The target is the spore germination GerAC-like C-terminal domain-containing protein of Priestia endophytica.

Target sequence: MDWENHKKAIALQTIRAKSKLDVKWKHGRPIILINIETEGNINGVNVSVDLRDPQVIQKIESLWEKQIEQEVIKTVKRAKKDKSDIFRFGRTIYEHSPKKWKELKGDWNVKGFTEVDVDVNVNANAFIRRTGLRNQPFLSNPNR

Starting minibinder: SDEEEEEYIKEIKKFARKMREEEGDSKSAKNVGQALYQLFPPVADSPKEKEVAKELGPEIYLYI

Here is the predicted structure of the unmutated complex.
Amino acid sequence: MDWENHKKAIALQTIRAKSKLDVKWKHGRPIILINIETEGNINGVNVSVDLRDPQVIQKIESLWEKQIEQEVIKTVKRAKKDKSDIFRFGRTIYEHSPKKWKELKGDWNVKGFTEVDVDVNVNANAFIRRTGLRNQPFLSNPNR
Amino acid sequence: SDEEEEEYIKEIKKFARKMREEEGDSKSAKNVGQALYQLFPPVADSPKEKEVAKELGPEIYLYI
Repeated sequence: MDWENHKKAIALQTIRAKSKLDVKWKHGRPIILINIETEGNINGVNVSVDLRDPQVIQKIESLWEKQIEQEVIKTVKRAKKDKSDIFRFGRTIYEHSPKKWKELKGDWNVKGFTEVDVDVNVNANAFIRRTGLRNQPFLSNPNR
Repeated sequence: SDEEEEEYIKEIKKFARKMREEEGDSKSAKNVGQALYQLFPPVADSPKEKEVAKELGPEIYLYI
């Protein structure tokens, strides 16, 4: 069964993405800050929407921001389960506060990393490809 | 070092493959790839970092 043809979806292609890792401290414990800026083109929809309407674009951007946030949190959770800091959060802590890192590094992968709080902030801009005619609505494509 | 970066890139690829394999459909696997793409700096000044960016894929599907 191809459930992708039964779900209403909007496809985006990322043009550019930036991420910054930072750290702040609360009660002596680190909080990892992930700041993401991304831009993308709307490639396709399988739902009828008016892409000329700025409010529709803003809603798409908000949904995209939430989807990225949710997937990043899920990805971090999996790396914590694996006890493997593939994002180099520890490196970010060391670069920010080397003295505090000394207290954390001894058991980082098994304890510090698995317990560290992560705060994700996403800012997304979505664009329509400009090669089409202005009055052509973006057509859904359920068979792709 | 170059050797340390090569091993790191291999670890990222392995993690990405495992994450995608656990998804039940191709759109969900691409959304995982998007998250990984966002988490690794897109500013690449080496061929190895550019290869990681290609592997992760920049396409996402928003479900309504």

All structures and outcomes here are predictions from computation, and none has been checked by experiment.

What does p.Pro42Ala do in the binder's second helix? The mutant is predicted to bind much more tightly and becomes the current lead. Proline only grazes target Ser19, whereas alanine hydrogen-bonds to it through the backbone and rests against Ser19 and Lys20. Removing the proline ring frees a backbone NH, which plausibly lets the helix settle against this target strand.

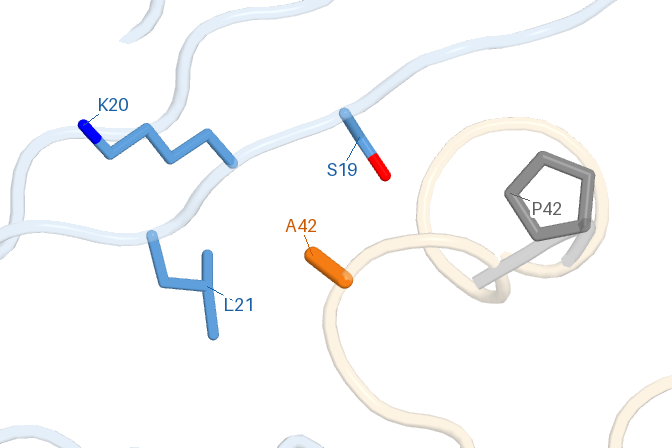
Binder p.Pro42Ala near target Ser19, Lys20 and Leu21, with the old binder overlaid on the new pose; the old side chain is gray, the new orange and the target blue. Dashes in these pictures mark polar contacts in a single prediction; the text counts only contacts that most of the models share.

How does p.Val43Pro fare one position along? Predicted affinity is far lower, and the lead stands. Valine touches target Phe87, and its backbone hydrogen-bonds to Arg88 and Arg91. Proline keeps no lasting contact, probably because its rigid ring distorts the end of the helix.

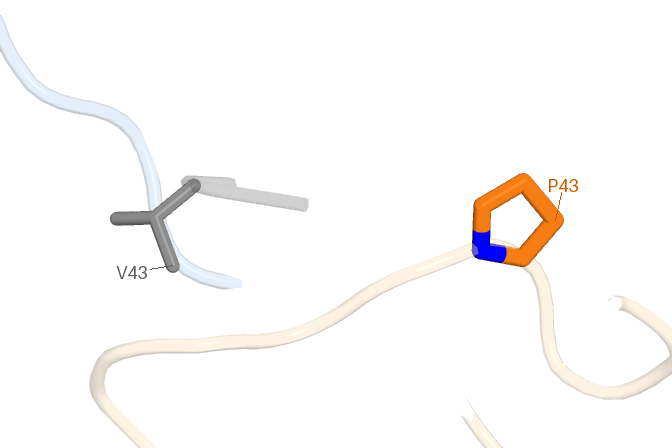
Binder p.Val43Pro, with the old binder overlaid on the new pose and no target residue near enough to draw.

What follows from two loop mutations, p.Glu23Ala/p.Pro58Ser? The pair is predicted to be tolerated, with no clear gain, and is not kept. Ala23 gives up a salt bridge to target Lys74, while Ser58 preserves the backbone bonds to Thr14 and adds a hydrogen bond to Gln13. The effects may cancel, or both may be small.

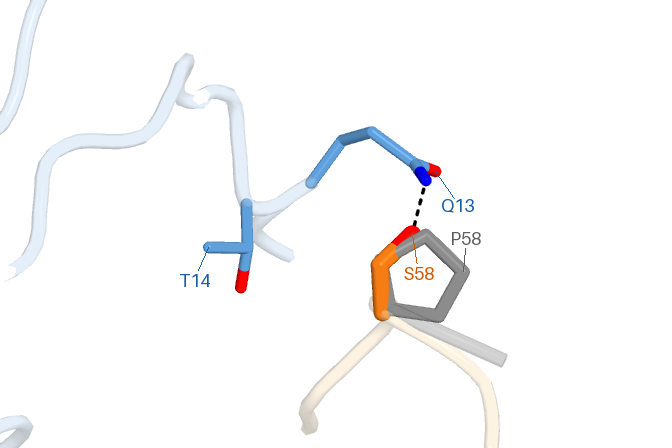
Binder p.Pro58Ser beside target Gln13 and Thr14.

What about p.Glu49Thr/p.Tyr63Met, in the third helix and the binder's strand? This design underperforms in silico and is dropped. Threonine loses the salt bridge from Glu49 to target Arg88, and methionine only brushes Lys8 and Ala9, where tyrosine lies against His6 and Ala9. Either loss could be responsible.

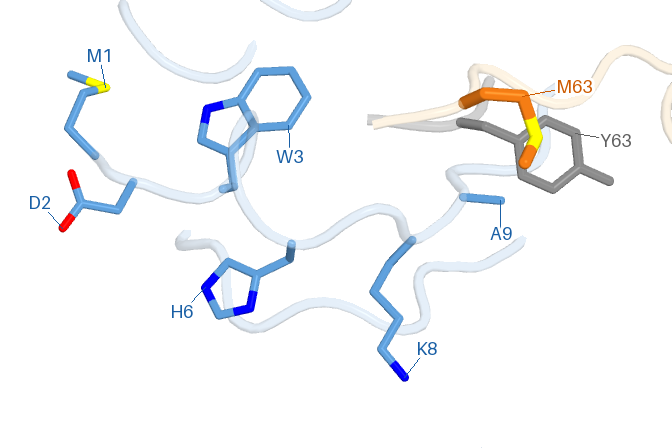
Binder p.Tyr63Met near target Trp3, His6, Lys8 and Ala9.

How does the first helix respond to p.Tyr8Asp? The mutation is predicted to be severely damaging, so Tyr8 stays. Tyrosine lies against target Ile86 and Arg88 and hydrogen-bonds to the Ile86 backbone. Aspartate offers a salt bridge to Arg88 instead, and binder Ile12 also loses touch with Ile86. An ion pair seems a poor substitute for a ring that both covers surface and reaches the backbone.

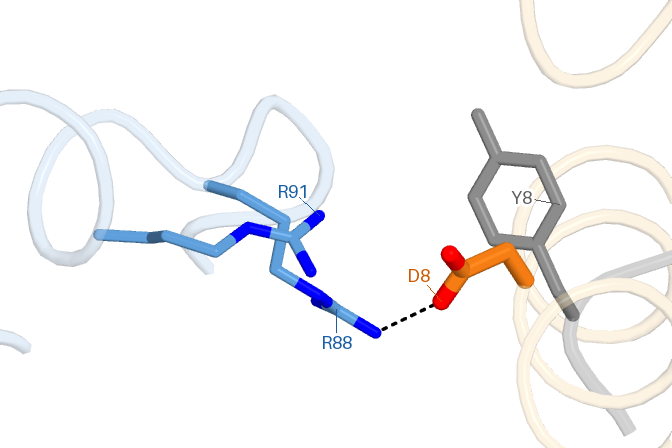
Binder p.Tyr8Asp near target Arg88 and Arg91, with the old binder overlaid on the new pose.

What happens with p.Gln38Leu/p.Pro41Leu in the second helix? Predicted affinity is higher, and both mutations enter the lead. Leu38 gives up glutamine's hydrogen bond to target Thr38 but keeps the backbone bond to Ser19 and the contacts with Ile36 and Ile68. Leu41 meets Ala17 and Lys18, as proline does. A nonpolar side chain may suit the isoleucines, and losing a proline may relax the helix, but this step cannot separate the two.

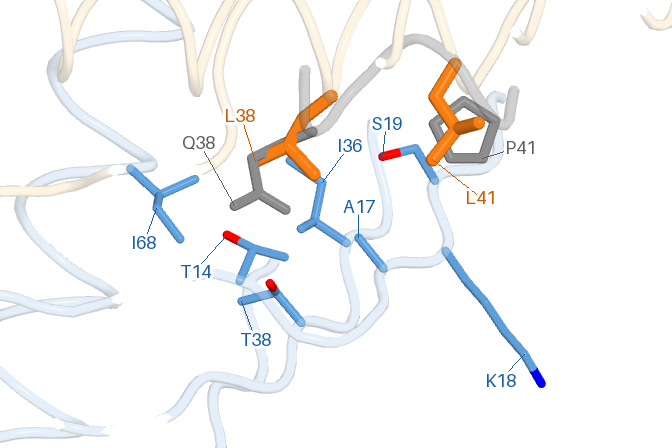
Binder p.Gln38Leu/p.Pro41Leu among target Ala17, Lys18, Ser19, Ile36, Thr38 and Ile68.

Where does p.Val43Glu/p.Ile64Leu leave the design? It is predicted to bind more weakly and is set aside. Glu43 gains a salt bridge to target Arg91 and a hydrogen bond to Thr92, but loses Phe87 and the backbone bond to Arg88. Terminal Leu64 keeps isoleucine's contacts and adds target Val47. Position 43 is the likelier cause, since proline there loses the same partners, though the mutations are not tested apart.

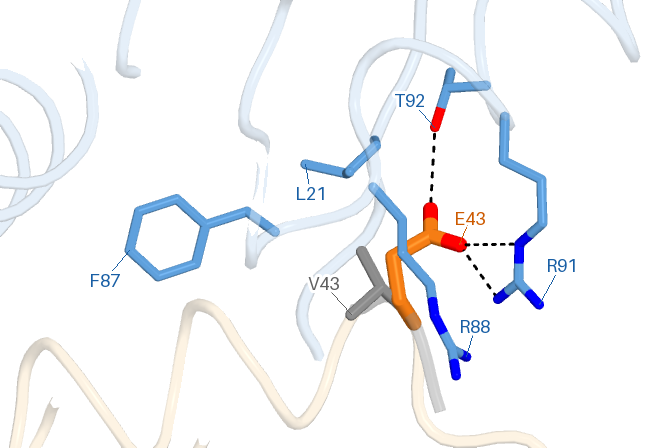
Binder p.Val43Glu among target Leu21, Phe87, Arg88, Arg91 and Thr92.

What does p.Gly57Leu bring to the loop before the binder's strand? It is predicted to be advantageous and joins the lead. Glycine has no stable partner, while leucine leans on target Thr14. Binder Pro58 loses its backbone bonds to that threonine, so the new nonpolar contact, or a reshaped loop, apparently more than compensates.

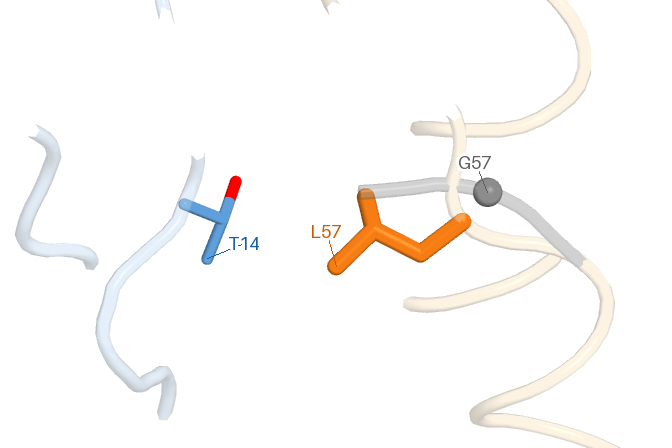
Binder p.Gly57Leu beside target Thr14.

How does p.Lys27Glu/p.Ile64Asn compare? Predicted affinity is about the same, and the lead is unchanged. In the second helix, Glu27 forms a salt bridge to target Lys7, where lysine has no regular partner. Asn64 loses the backbone bond to Lys8 and the contacts with Ile10 and Val47. The gain may offset the loss, or these peripheral contacts may matter little.

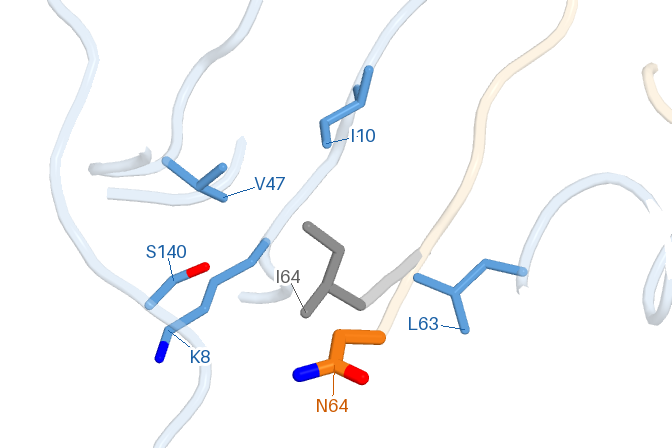
Binder p.Ile64Asn near target Lys8, Ile10, Val47 and Leu63.

What comes of p.Tyr61Phe in the strand? The mutant is predicted to bind about as tightly as the lead and is not adopted. Both rings rest on target Ala11, and Phe61 adds a backbone hydrogen bond to Gln67. The hydroxyl appears dispensable in this pose.

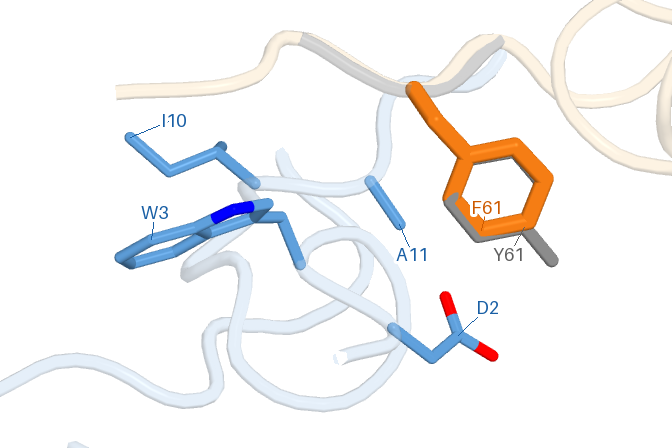
Binder p.Tyr61Phe near target Asp2, Trp3, Ile10 and Ala11.

What is the effect of p.Leu39Met/p.Phe40Tyr in the second helix? The pair is predicted to be damaging and is discarded. Met39 keeps target Val72 and Phe87 but exchanges Thr75 and Val76 for Ile34 and Phe89. Tyr40 loses phenylalanine's hold on Ile86 and Phe87. A hydroxyl may fit badly in this hydrophobic patch, although methionine could share the blame.

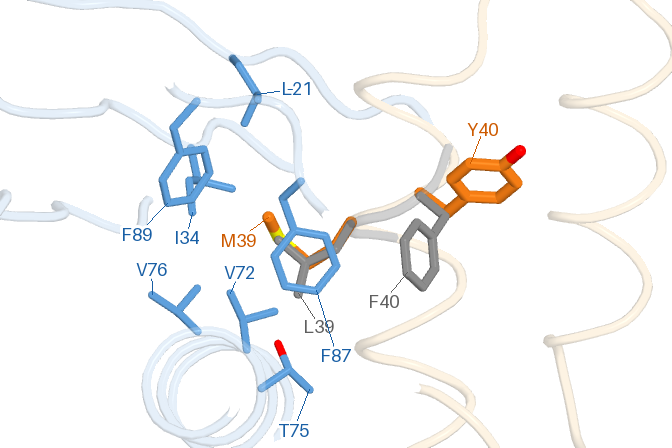
Binder p.Leu39Met/p.Phe40Tyr near target Ile34, Val72, Thr75, Val76, Phe87 and Phe89.

How does p.Met19Phe perform in the first helix? It is predicted to be tolerated but does not displace the lead. Phenylalanine keeps methionine's contacts with target Thr75 and Arg78 and extends to Lys74. This rather polar surface seems to have room for a ring without rewarding it.

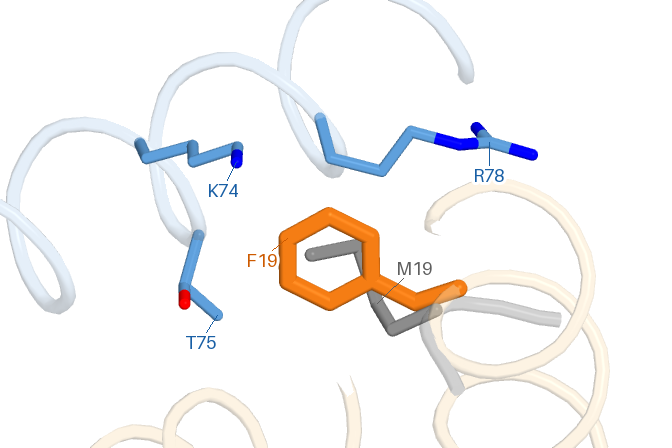
Binder p.Met19Phe beside target Lys74, Thr75 and Arg78.

What results from p.Lys54Leu/p.Tyr63Leu? This design outperforms the current lead in silico and replaces it. Position 54, in the third helix, has no lasting target contact either way. Tyr63 touches only target Ala9, but Leu63 pairs its backbone with Ile10 and nestles among target Leu12, Ile60, Leu63, Trp64 and Gln67.

Meanwhile, binder Tyr61 takes over the backbone bond to target Leu12 from binder Ile60. The strand appears to slide by one residue, putting Leu63 in the largely hydrophobic pocket that Leu62 fills in the starting design. That may explain the gain, though an indirect contribution from Leu54 cannot be excluded.

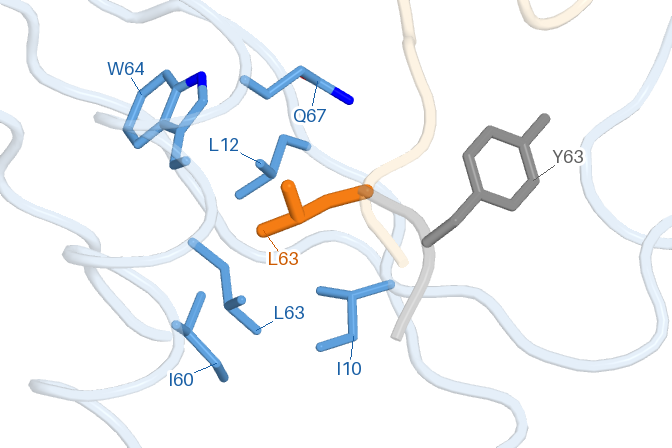
Binder p.Tyr63Leu among target Ile10, Leu12, Ile60, Leu63, Trp64 and Gln67, with the old binder overlaid on the new pose.

What does p.Leu57Gln do to this arrangement? The mutant is predicted to bind more weakly, so leucine remains. Glutamine only skims target Gln13 and Thr14, and the backbone bond to Leu12 passes from binder Tyr61 back to Ile60. Since leucine is favored over both glycine and glutamine, nonpolar contact with Thr14 probably helps position the loop and strand.

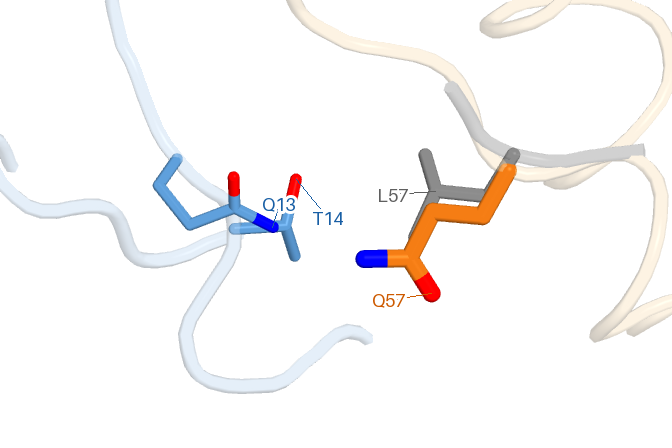
Binder p.Leu57Gln beside target Gln13 and Thr14.

How does p.Tyr61Phe fare on the current lead? Predicted affinity is essentially unchanged, and tyrosine is kept. Phenylalanine loses a hydrogen bond to target Thr14 but retains the backbone pairing with Leu12 and the contacts with Leu12 and Trp64. Again the hydroxyl seems to add little.

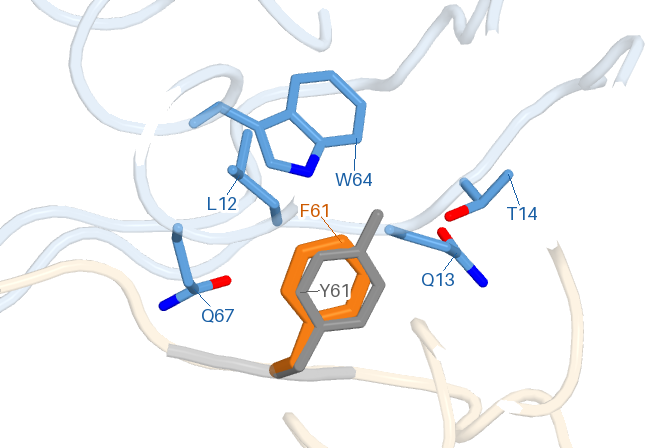
Binder p.Tyr61Phe near target Leu12, Thr14, Trp64 and Gln67.

And the combination p.Tyr61Phe/p.Ile64Asn? It performs on a par with the lead in silico and is not carried forward. Phe61 behaves as before, and position 64 makes only glancing contact with target Lys8 and its surroundings, whether it is isoleucine or asparagine. The terminal side chain evidently has little to do in this pose.

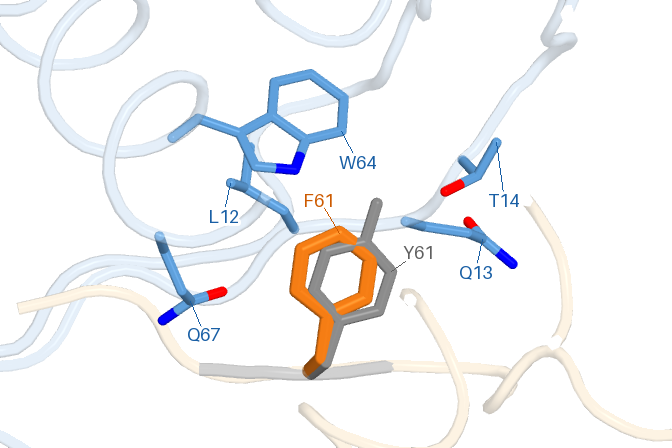
Binder p.Tyr61Phe near target Leu12, Gln13, Thr14, Trp64 and Gln67.

The best design overall carries p.Gln38Leu/p.Pro41Leu/p.Pro42Ala/p.Lys54Leu/p.Gly57Leu/p.Tyr63Leu. It is predicted to bind far more tightly than the starting minibinder, with a confidently modelled interface.

Final sequence: SDEEEEEYIKEIKKFARKMREEEGDSKSAKNVGQALYLLFLAVADSPKEKEVALELLPEIYLLI

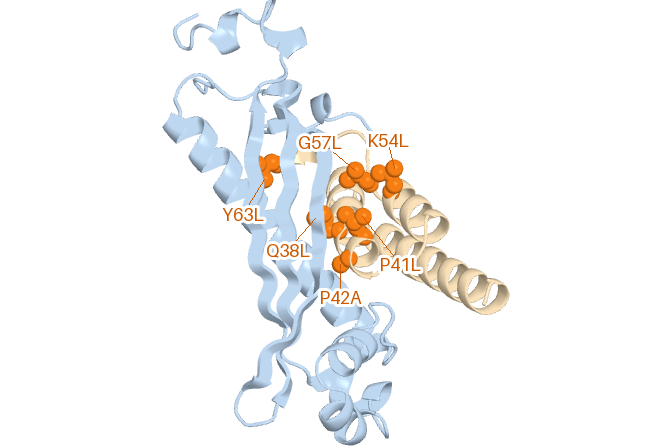
The final complex, with the target pale blue, the binder pale orange and side chains that differ from the start as orange spheres.

For this target, the predictions favor a largely hydrophobic interface supported by backbone hydrogen bonds. Binder Tyr8, Phe15, Leu39 and Phe40 cover the patch around target Thr75, Ile86 and Phe87. Binder Leu38, Leu41, Ala42 and Val43 set the second helix against the target strand from Ala17 to Leu21. Leucine at binder position 57, either tyrosine or phenylalanine at 61, and leucine at 63 engage target Thr14, Leu12 and the pocket beside Trp64.

Binder acids complement target Lys74, Arg78, Arg88 and Arg91, while positions 19 and 64 accept some variation. The predictions argue against proline at 42 or 43, aspartate at 8 and glutamine at 57. Less certainly, because they appear only in pairs, they disfavor methionine at 39 or 63, tyrosine at 40, glutamate at 43 and threonine at 49. In particular, they discourage trading a well-seated aromatic or aliphatic side chain for a salt bridge near target Ile86 and Phe87.